# Tuning a minibinder against ribosomal protein uS15

The starting design is an 86-residue helical minibinder that lays its first two helices against uS15 from Roseiflexus castenholzii, a protein of the small ribosomal subunit.

Starting design: SDIVLIEIIMKMAQSYVDAVKEEKLNRKELKQYREIIKDLIPVLREFLKDFEKEEDSEEDKEAIKRIKKIIKELKKALKKVEKLLQ

Target: MALEKDEKTAIITDYQIHSSDTGSPQVQVALLTERINGLIEHLKVHPHDHHSRRGLLKLVGRRRRLLAYLASKDKDAYRKLIDSLGLRR

Modelled complex:
Amino acid sequence: MALEKDEKTAIITDYQIHSSDTGSPQVQVALLTERINGLIEHLKVHPHDHHSRRGLLKLVGRRRRLLAYLASKDKDAYRKLIDSLGLRR
Amino acid sequence: SDIVLIEIIMKMAQSYVDAVKEEKLNRKELKQYREIIKDLIPVLREFLKDFEKEEDSEEDKEAIKRIKKIIKELKKALKKVEKLLQ
């Protein structure tokens, strides 16, 4: 299922800090979360896809580093982002 | 949620550990497993840190034990793969 276009646009719009902001930590984490979720669904169907498994791990690591950066810069923004994306345990 | 993601990664890690123990991997597979095991260890260590900071339930304590165990087994598997590739 190609659920990327409309959802990607909505994510960018919802998480932008400024109207010209396409690279903020919030936008990047949101986009990474959608890519991670897509890889999770792909791996349910193709569990032995080695390339996708490595891709998942790389995206997870990148997202964690951005989240750590955001948490160090602005804890309230970090908490709001985590809650909005459902990333808390 | 993070619970689903963690379980997927734990199952992935266990499958690689098990496959290395069976010693049926050809050289191409050994090289692939070396690289993904190297990717898995730091990811699992970061999850472990998160659980240790916010440990507040018996489920968190059990997850911590499971993550620690699989990291130990991944390190063993990595050493074995590297030796077989020499």
């Amino acid at each position: 299922m190609a659920l990327e276009k409309d959802e990607k646009t909505a994510i960018i719009t919802d998480y932008q800090i400024h109207s010209s902001d396409t690279g903020s930590p919030q936008v990047q984490v949101a986009l990474l979360t959608e890519r991670i979720n897509g890889l999770i669904e792909h791996l349910k169907v193709h569990p032995h896809d080695h390339h996708s498994r490595r891709g998942l791990l790389k995206l997870v690591g990148r997202r964690r580093r951005l989240l750590a950066y955001l948490a160090s810069k602005d804890k309230d923004a970090y908490r709001k982002l985590i809650d909005s994306l459902g990333l808390r345990r | 949620s993070d619970i689903v993601l963690i379980e997927i990664i734990m199952k992935m890690a266990q499958s690689y550990v098990d496959a290395v123990k069976e010693e049926k991997l050809n050289r191409k597979e050994l090289k692939q497993y070396r690289e993904i095991i190297k990717d898995l260890i730091p990811v699992l260590r970061e999850f472990l840190k998160d659980f240790e900071k916010e440990e507040d339930s018996e489920e968190d304590k059990e997850a911590i034990k499971r993550i620690k165990k699989i990291i130990k087994e991944l390190k063993k598997a990595l050493k074995k793969v590297e030796k077989l590739l020499q």

All structures and binding effects described here are computed, and none has been measured.

Binder Leu5, Ile8, Ile9, Met12, Ile36, Leu40, Val43 and Phe47 cover a hydrophobic patch formed by target Ile40, Leu56, Leu57 and Val60. Around it, binder Tyr16 hydrogen-bonds to target Arg53, and acidic side chains pair with target Arg54 and Arg64. Each mutant is made from, and compared with, the best design so far, called the reference.

## 1. Ile36Thr and Val43Leu

On binder helix 2, Ile36 rests against target Arg53, Arg54 and Leu57, and Val43 against target Leu57. What's the verdict on Ile36Thr with Val43Leu?

Result: Neutral. Predicted binding is about the same, and the reference stays. Thr36 only grazes the target, while Leu43 adds contact with target Val60, so a loss and a gain may cancel.

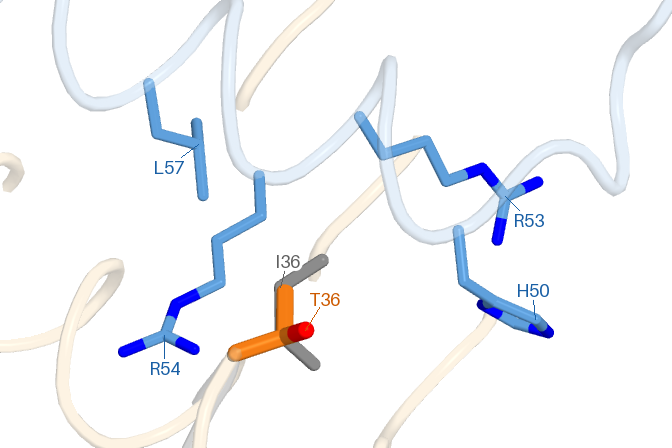
Ile36Thr, with the old side chain gray, the new one orange, and target His50, Arg53, Arg54 and Leu57 blue. In every panel, a dashed line is a polar contact in that particular model; only those that persist from model to model count as bonds in the text.

## 2. Glu46Asp

Binder Glu46, on helix 2, meets target Arg64 through packing, a salt bridge and a backbone hydrogen bond. Would Glu46Asp count as an affinity-maturing change?

Result: Yes, predicted affinity improves, and this mutant becomes the reference. The shorter Asp46 keeps only the packing, while binder Asp2 gains a salt bridge to target Arg63. The benefit may come from a small shift in how the binder sits.

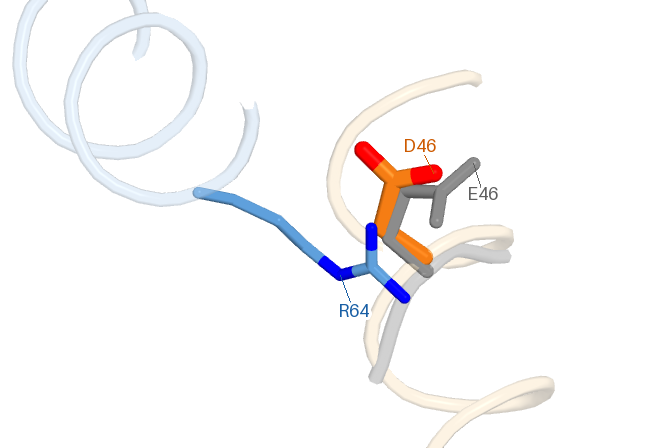
Glu46Asp beside target Arg64.

## 3. Phe51Asp

Binder Phe51, late in helix 2, lies against target Arg88. Does Phe51Asp favour binding or disfavour it?

Result: It disfavours predicted binding, so Phe51 stays. Asp51 forms a salt bridge with target Arg88, but binder Asp60 loses its own with target Arg89. Trading one charge pair for another probably fails to repay the loss of the aromatic ring.

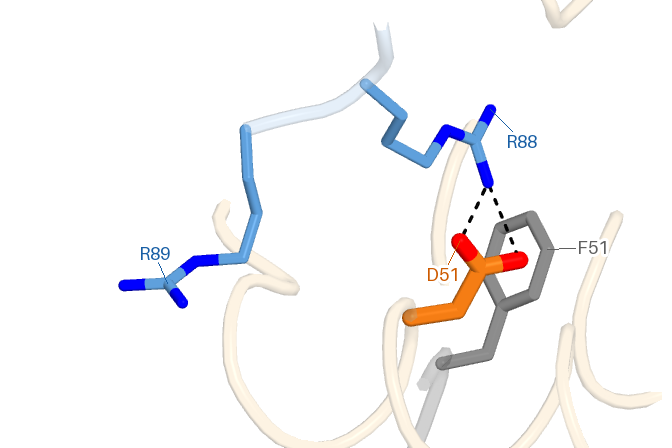
Phe51Asp with target Arg88 and Arg89.

## 4. Asp39Ser

Binder Asp39, midway along helix 2, forms a salt bridge with target Arg54 and touches target Leu57. What does Asp39Ser do to affinity?

Result: It lowers predicted affinity and is dropped. Uncharged Ser39 loses the bridge and scarcely reaches target Leu57, while binder Ile36 and Val43 lose packing too. In this reference, the acid may help seat the helix.

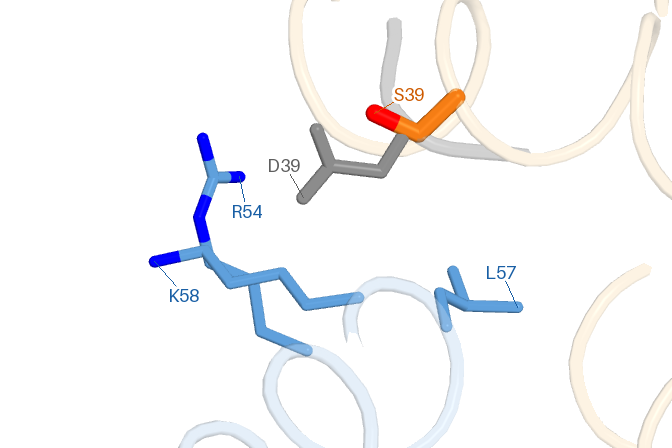
Asp39Ser near target Arg54, Leu57 and Lys58.

## 5. Ile8Phe and Asp39Glu

Binder Ile8, on helix 1, touches target Ile40, while binder Asp39 meets target Arg54 and Leu57. Gain, loss or no change from Ile8Phe with Asp39Glu?

Result: A predicted gain, and both changes enter the reference. Phe8 spans target Ile40, Leu43 and Leu56. Glu39 keeps only the salt bridge to target Arg54, and binder Asp46 gains one to target Arg64. Fuller coverage of the hydrophobic patch is a plausible reason, though this mutant cannot separate the two changes.

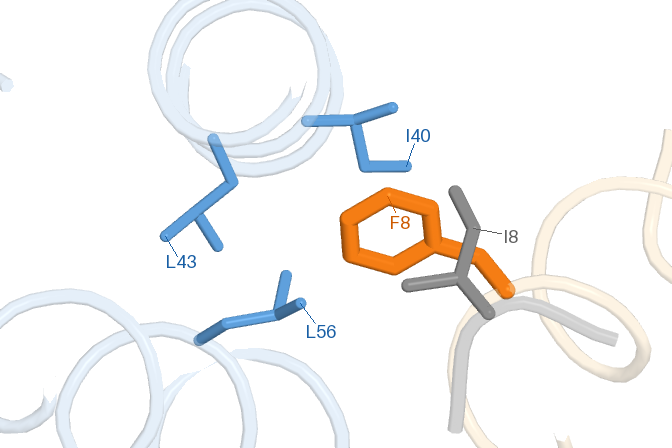
Ile8Phe with target Ile40, Leu43 and Leu56.

## 6. Glu54Gln

Binder Glu54, in the loop after helix 2, only brushes target Arg88. Might the Glu54Gln mutant bind more poorly?

Result: No; similar binding is expected, and the reference stands. Gln54 lightly touches target Arg89 instead. The charge of this peripheral residue appears dispensable.

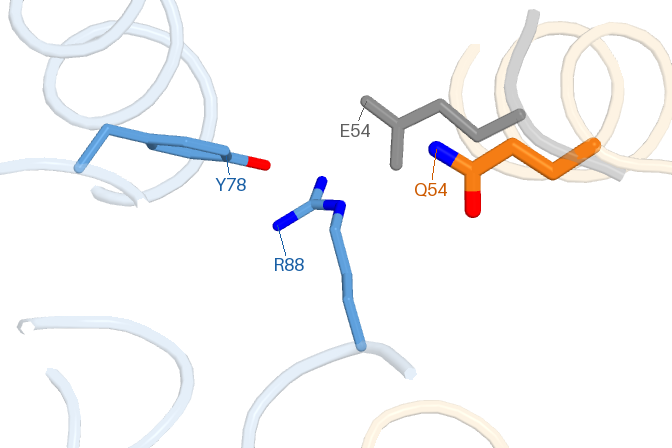
Glu54Gln near target Tyr78 and Arg88.

## 7. Ile9Leu and Phe51Tyr

Binder Ile9, on helix 1, sits against target Leu57, and binder Phe51 now hardly reaches target Arg88. What's the verdict on Ile9Leu with Phe51Tyr?

Result: Neutral for predicted binding, so neither is kept. Leu9 merely skims target Leu56 and Leu57, whereas Tyr51 settles against target Arg88. Looser packing at one site may offset closer packing at the other.

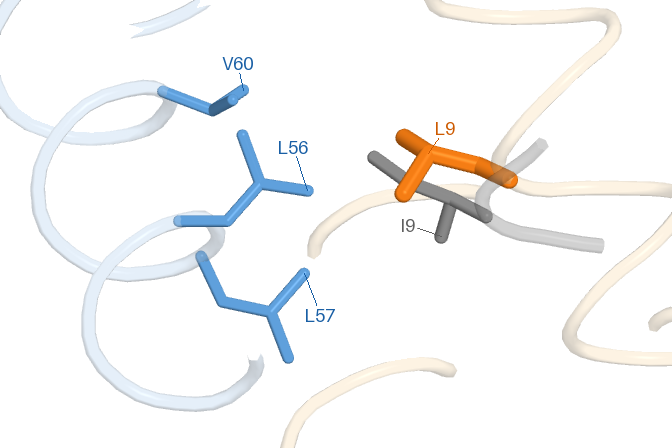
Ile9Leu with target Leu56, Leu57 and Val60.

## 8. Asp60Val

Binder Asp60, on helix 3, now makes only faint contact with target Arg88. Would Asp60Val count as an affinity-maturing change?

Result: Yes, predicted affinity rises slightly, and the change joins the reference. The new valine has no lasting contact with the target, so the contacts do not explain the gain.

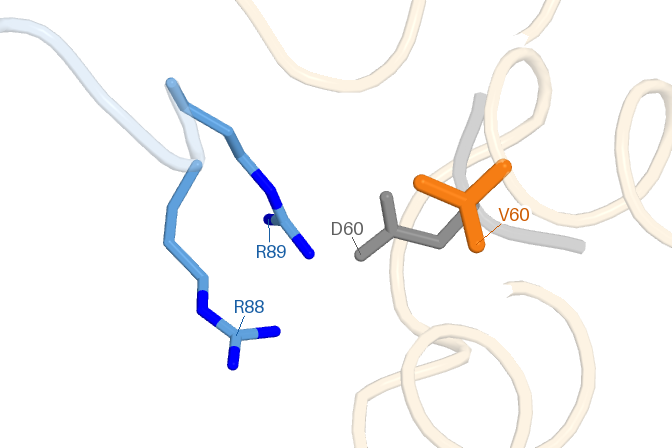
Asp60Val with target Arg88 and Arg89.

## 9. Glu39Ser

Binder Glu39 holds a salt bridge to target Arg54. Does Glu39Ser favour binding or disfavour it?

Result: Neither, the prediction suggests, and Glu39 stays. Ser39 loses the bridge, but binder Leu5 gains contact with target Ile40 and binder Asp50 pairs with target Arg88. Serine is costly in mutant 4, so the value of an acid here seems to depend on the rest of the interface.

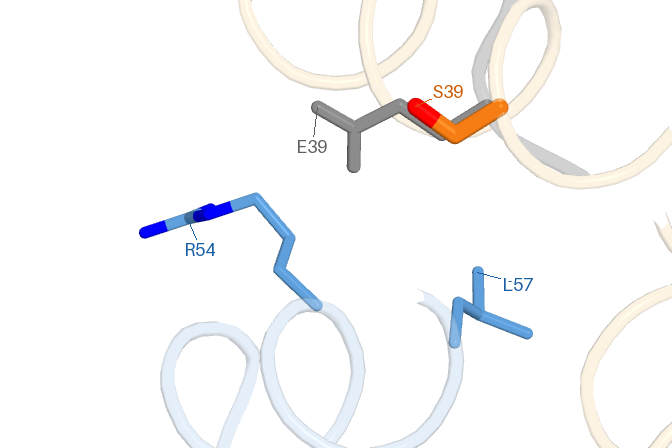
Glu39Ser beside target Arg54 and Leu57.

## 10. Phe8Ile and Val60Asp

Binder Phe8 covers target Ile40, Leu43 and Leu56, while binder Val60 has no stable target partner. What does restoring the starting residues, through Phe8Ile and Val60Asp, do to affinity?

Result: It lowers predicted affinity, and the reference holds. Ile8 reaches only target Ile40, and Asp60 finds no steady partner. Lost hydrophobic coverage probably contributes, but mutant 8 suggests that Val60Asp carries a small cost too.

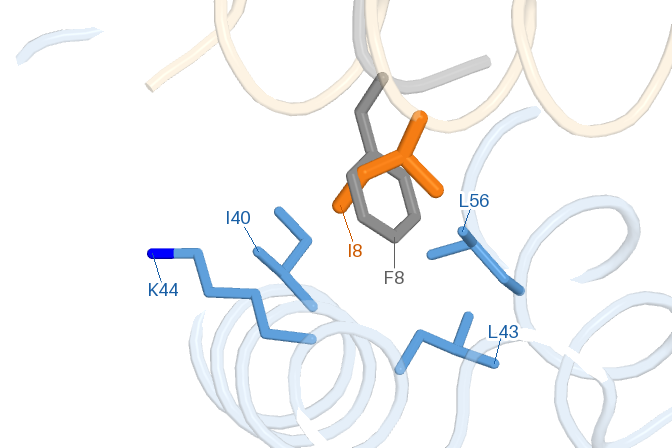
Phe8Ile with target Ile40, Leu43, Lys44 and Leu56.

## 11. Glu54Asp

In this reference, binder loop residue Glu54 makes a backbone hydrogen bond with target Arg89. Gain, loss or no change from Glu54Asp?

Result: No real change in computed binding, so Glu54 remains. Asp54 only grazes target Arg89, while binder Asp56 gains a salt bridge to target Arg88. The loop seems able to exchange one polar contact for another.

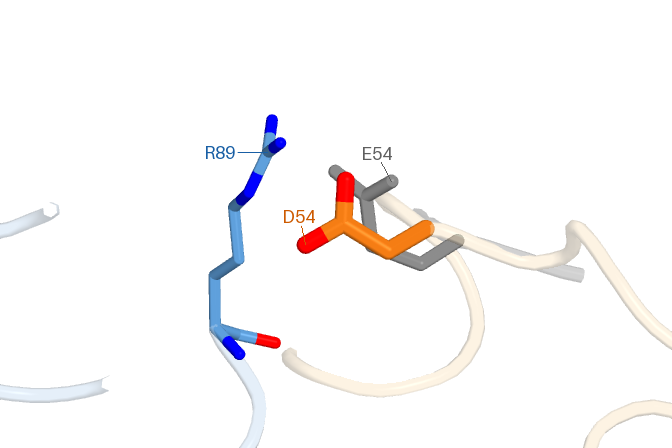
Glu54Asp beside target Arg89.

## 12. Gln32Asn and Val43Ile

On binder helix 2, Gln32 leans on target His50 and Val43 on target Leu57. Might the mutant carrying Gln32Asn and Val43Ile bind more poorly?

Result: Yes, poorer binding is expected, and both changes are dropped. The shorter Asn32 loses steady contact, while Ile43 still meets target Leu57. Lost reach is a plausible cause, though the extra bulk of Ile43 cannot be excluded.

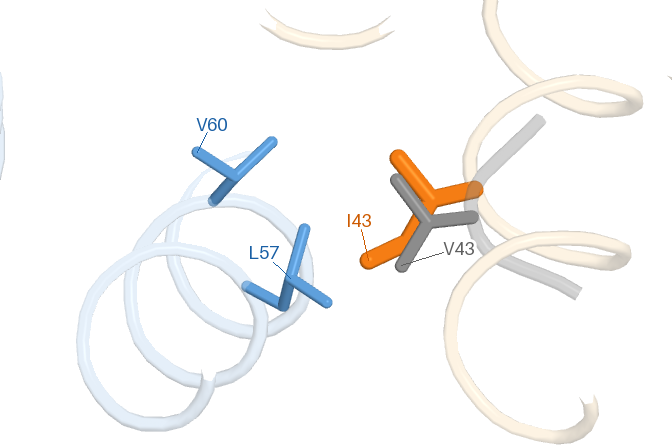
Val43Ile with target Leu57 and Val60.

## 13. Asp2Gln and Phe8Tyr

On binder helix 1, Asp2 touches target Arg88, and Phe8 covers target Ile40, Leu43 and Leu56. What's the verdict on Asp2Gln with Phe8Tyr?

Result: Neutral. Modelled binding is similar, and neither is kept. Gln2 adds contact with target Leu87 and a hydrogen bond between its backbone and that of target Arg88. The more polar Tyr8 retains only target Leu56, so opposing effects may be hidden here.

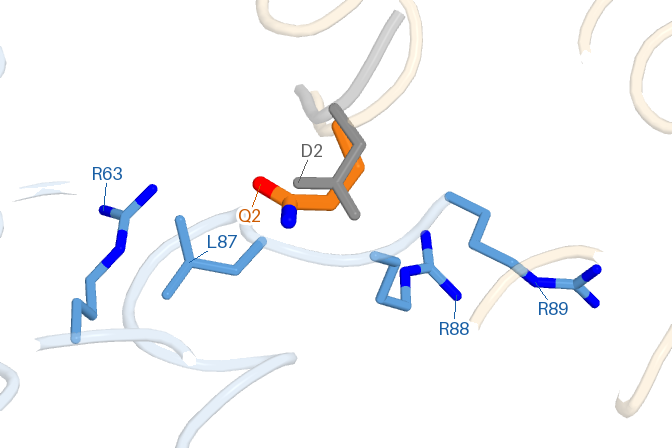
Asp2Gln with target Arg63, Leu87, Arg88 and Arg89.

## 14. Ile36Asp

Binder Ile36, on helix 2, now rests against target Arg54. Would Ile36Asp count as an affinity-maturing change?

Result: No, it erodes predicted affinity severely, and Ile36 stays. Asp36 forms a salt bridge with target Arg54, but binder Tyr16 loses target His50 and binder Leu5 loses target Val60. Partly burying a charge beside the hydrophobic patch probably costs more than the bridge returns.

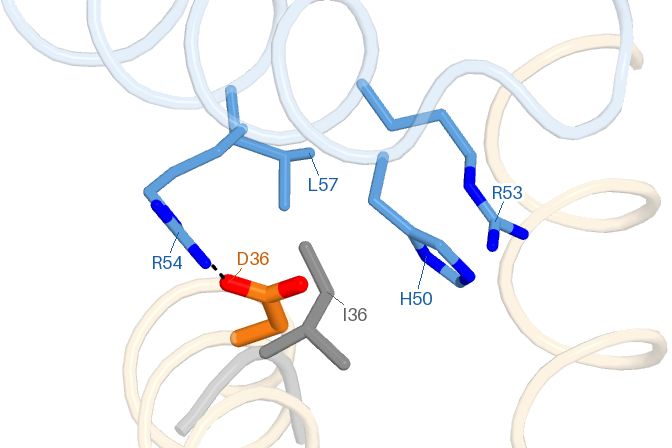
Ile36Asp with target His50, Arg53, Arg54 and Leu57.

## 15. Asp2Glu and Asp46Gln

Binder Asp2 touches target Arg88, and binder Asp46 lies against target Arg64, forming a salt bridge. Does Asp2Glu with Asp46Gln favour binding or disfavour it?

Result: Neither, by prediction, and the reference stands. Glu2 pairs with target Arg63, contacts target Leu87 through Arg89 and bonds backbone to backbone with target Arg88. Gln46 keeps the packing without the bridge, so the two effects may balance.

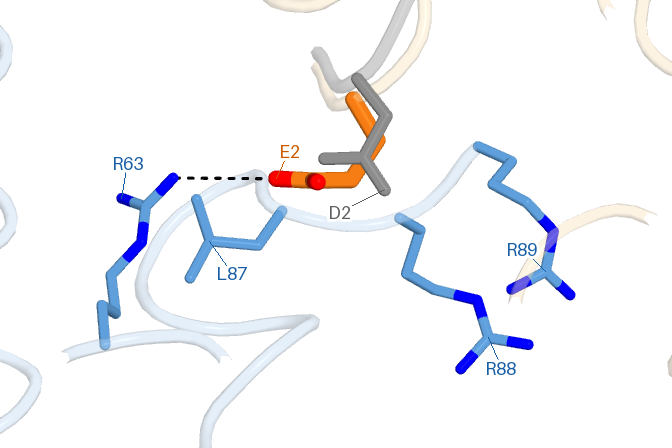
Asp2Glu with target Arg63, Leu87, Arg88 and Arg89.

## What this target wants from a binder

The best design carries Ile8Phe, Asp39Glu, Glu46Asp and Asp60Val. It is predicted to bind far better than the start, with a confidently modelled interface.

Final design: SDIVLIEFIMKMAQSYVDAVKEEKLNRKELKQYREIIKELIPVLRDFLKDFEKEEDSEEVKEAIKRIKKIIKELKKALKKVEKLLQ

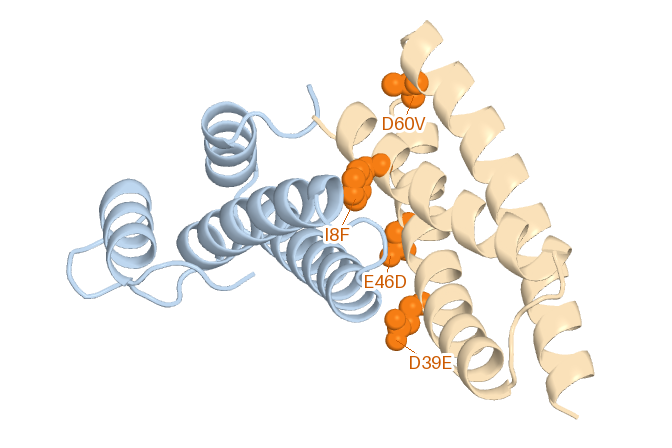
The final complex, with the target pale blue, the binder pale orange and the side chains that differ from the start as orange spheres.

The predictions favour a hydrophobic centre. Binder Leu5, Ile9, Leu40, Val43 and Phe47 cover target Leu57 and Val60. At binder position 8, phenylalanine spans target Ile40, Leu43 and Leu56 more fully than isoleucine or tyrosine, although it is never tested alone.

Around that centre, the favoured design places Tyr16 and Gln32 against target His50, with Tyr16 also bonding to target Arg53. Binder Glu39 faces target Arg54, and binder Asp46 and Asp50 face target Arg64. Aspartate is preferred to glutamate at binder position 46, and valine slightly to aspartate at 60, while loop position 54 accepts several polar residues.

The predictions argue against aspartate in place of binder Phe51 and especially Ile36, and for caution in shortening Gln32 or removing the acid at 39. Even on this arginine-rich target, a new salt bridge need not repay the loss of a hydrophobic side chain.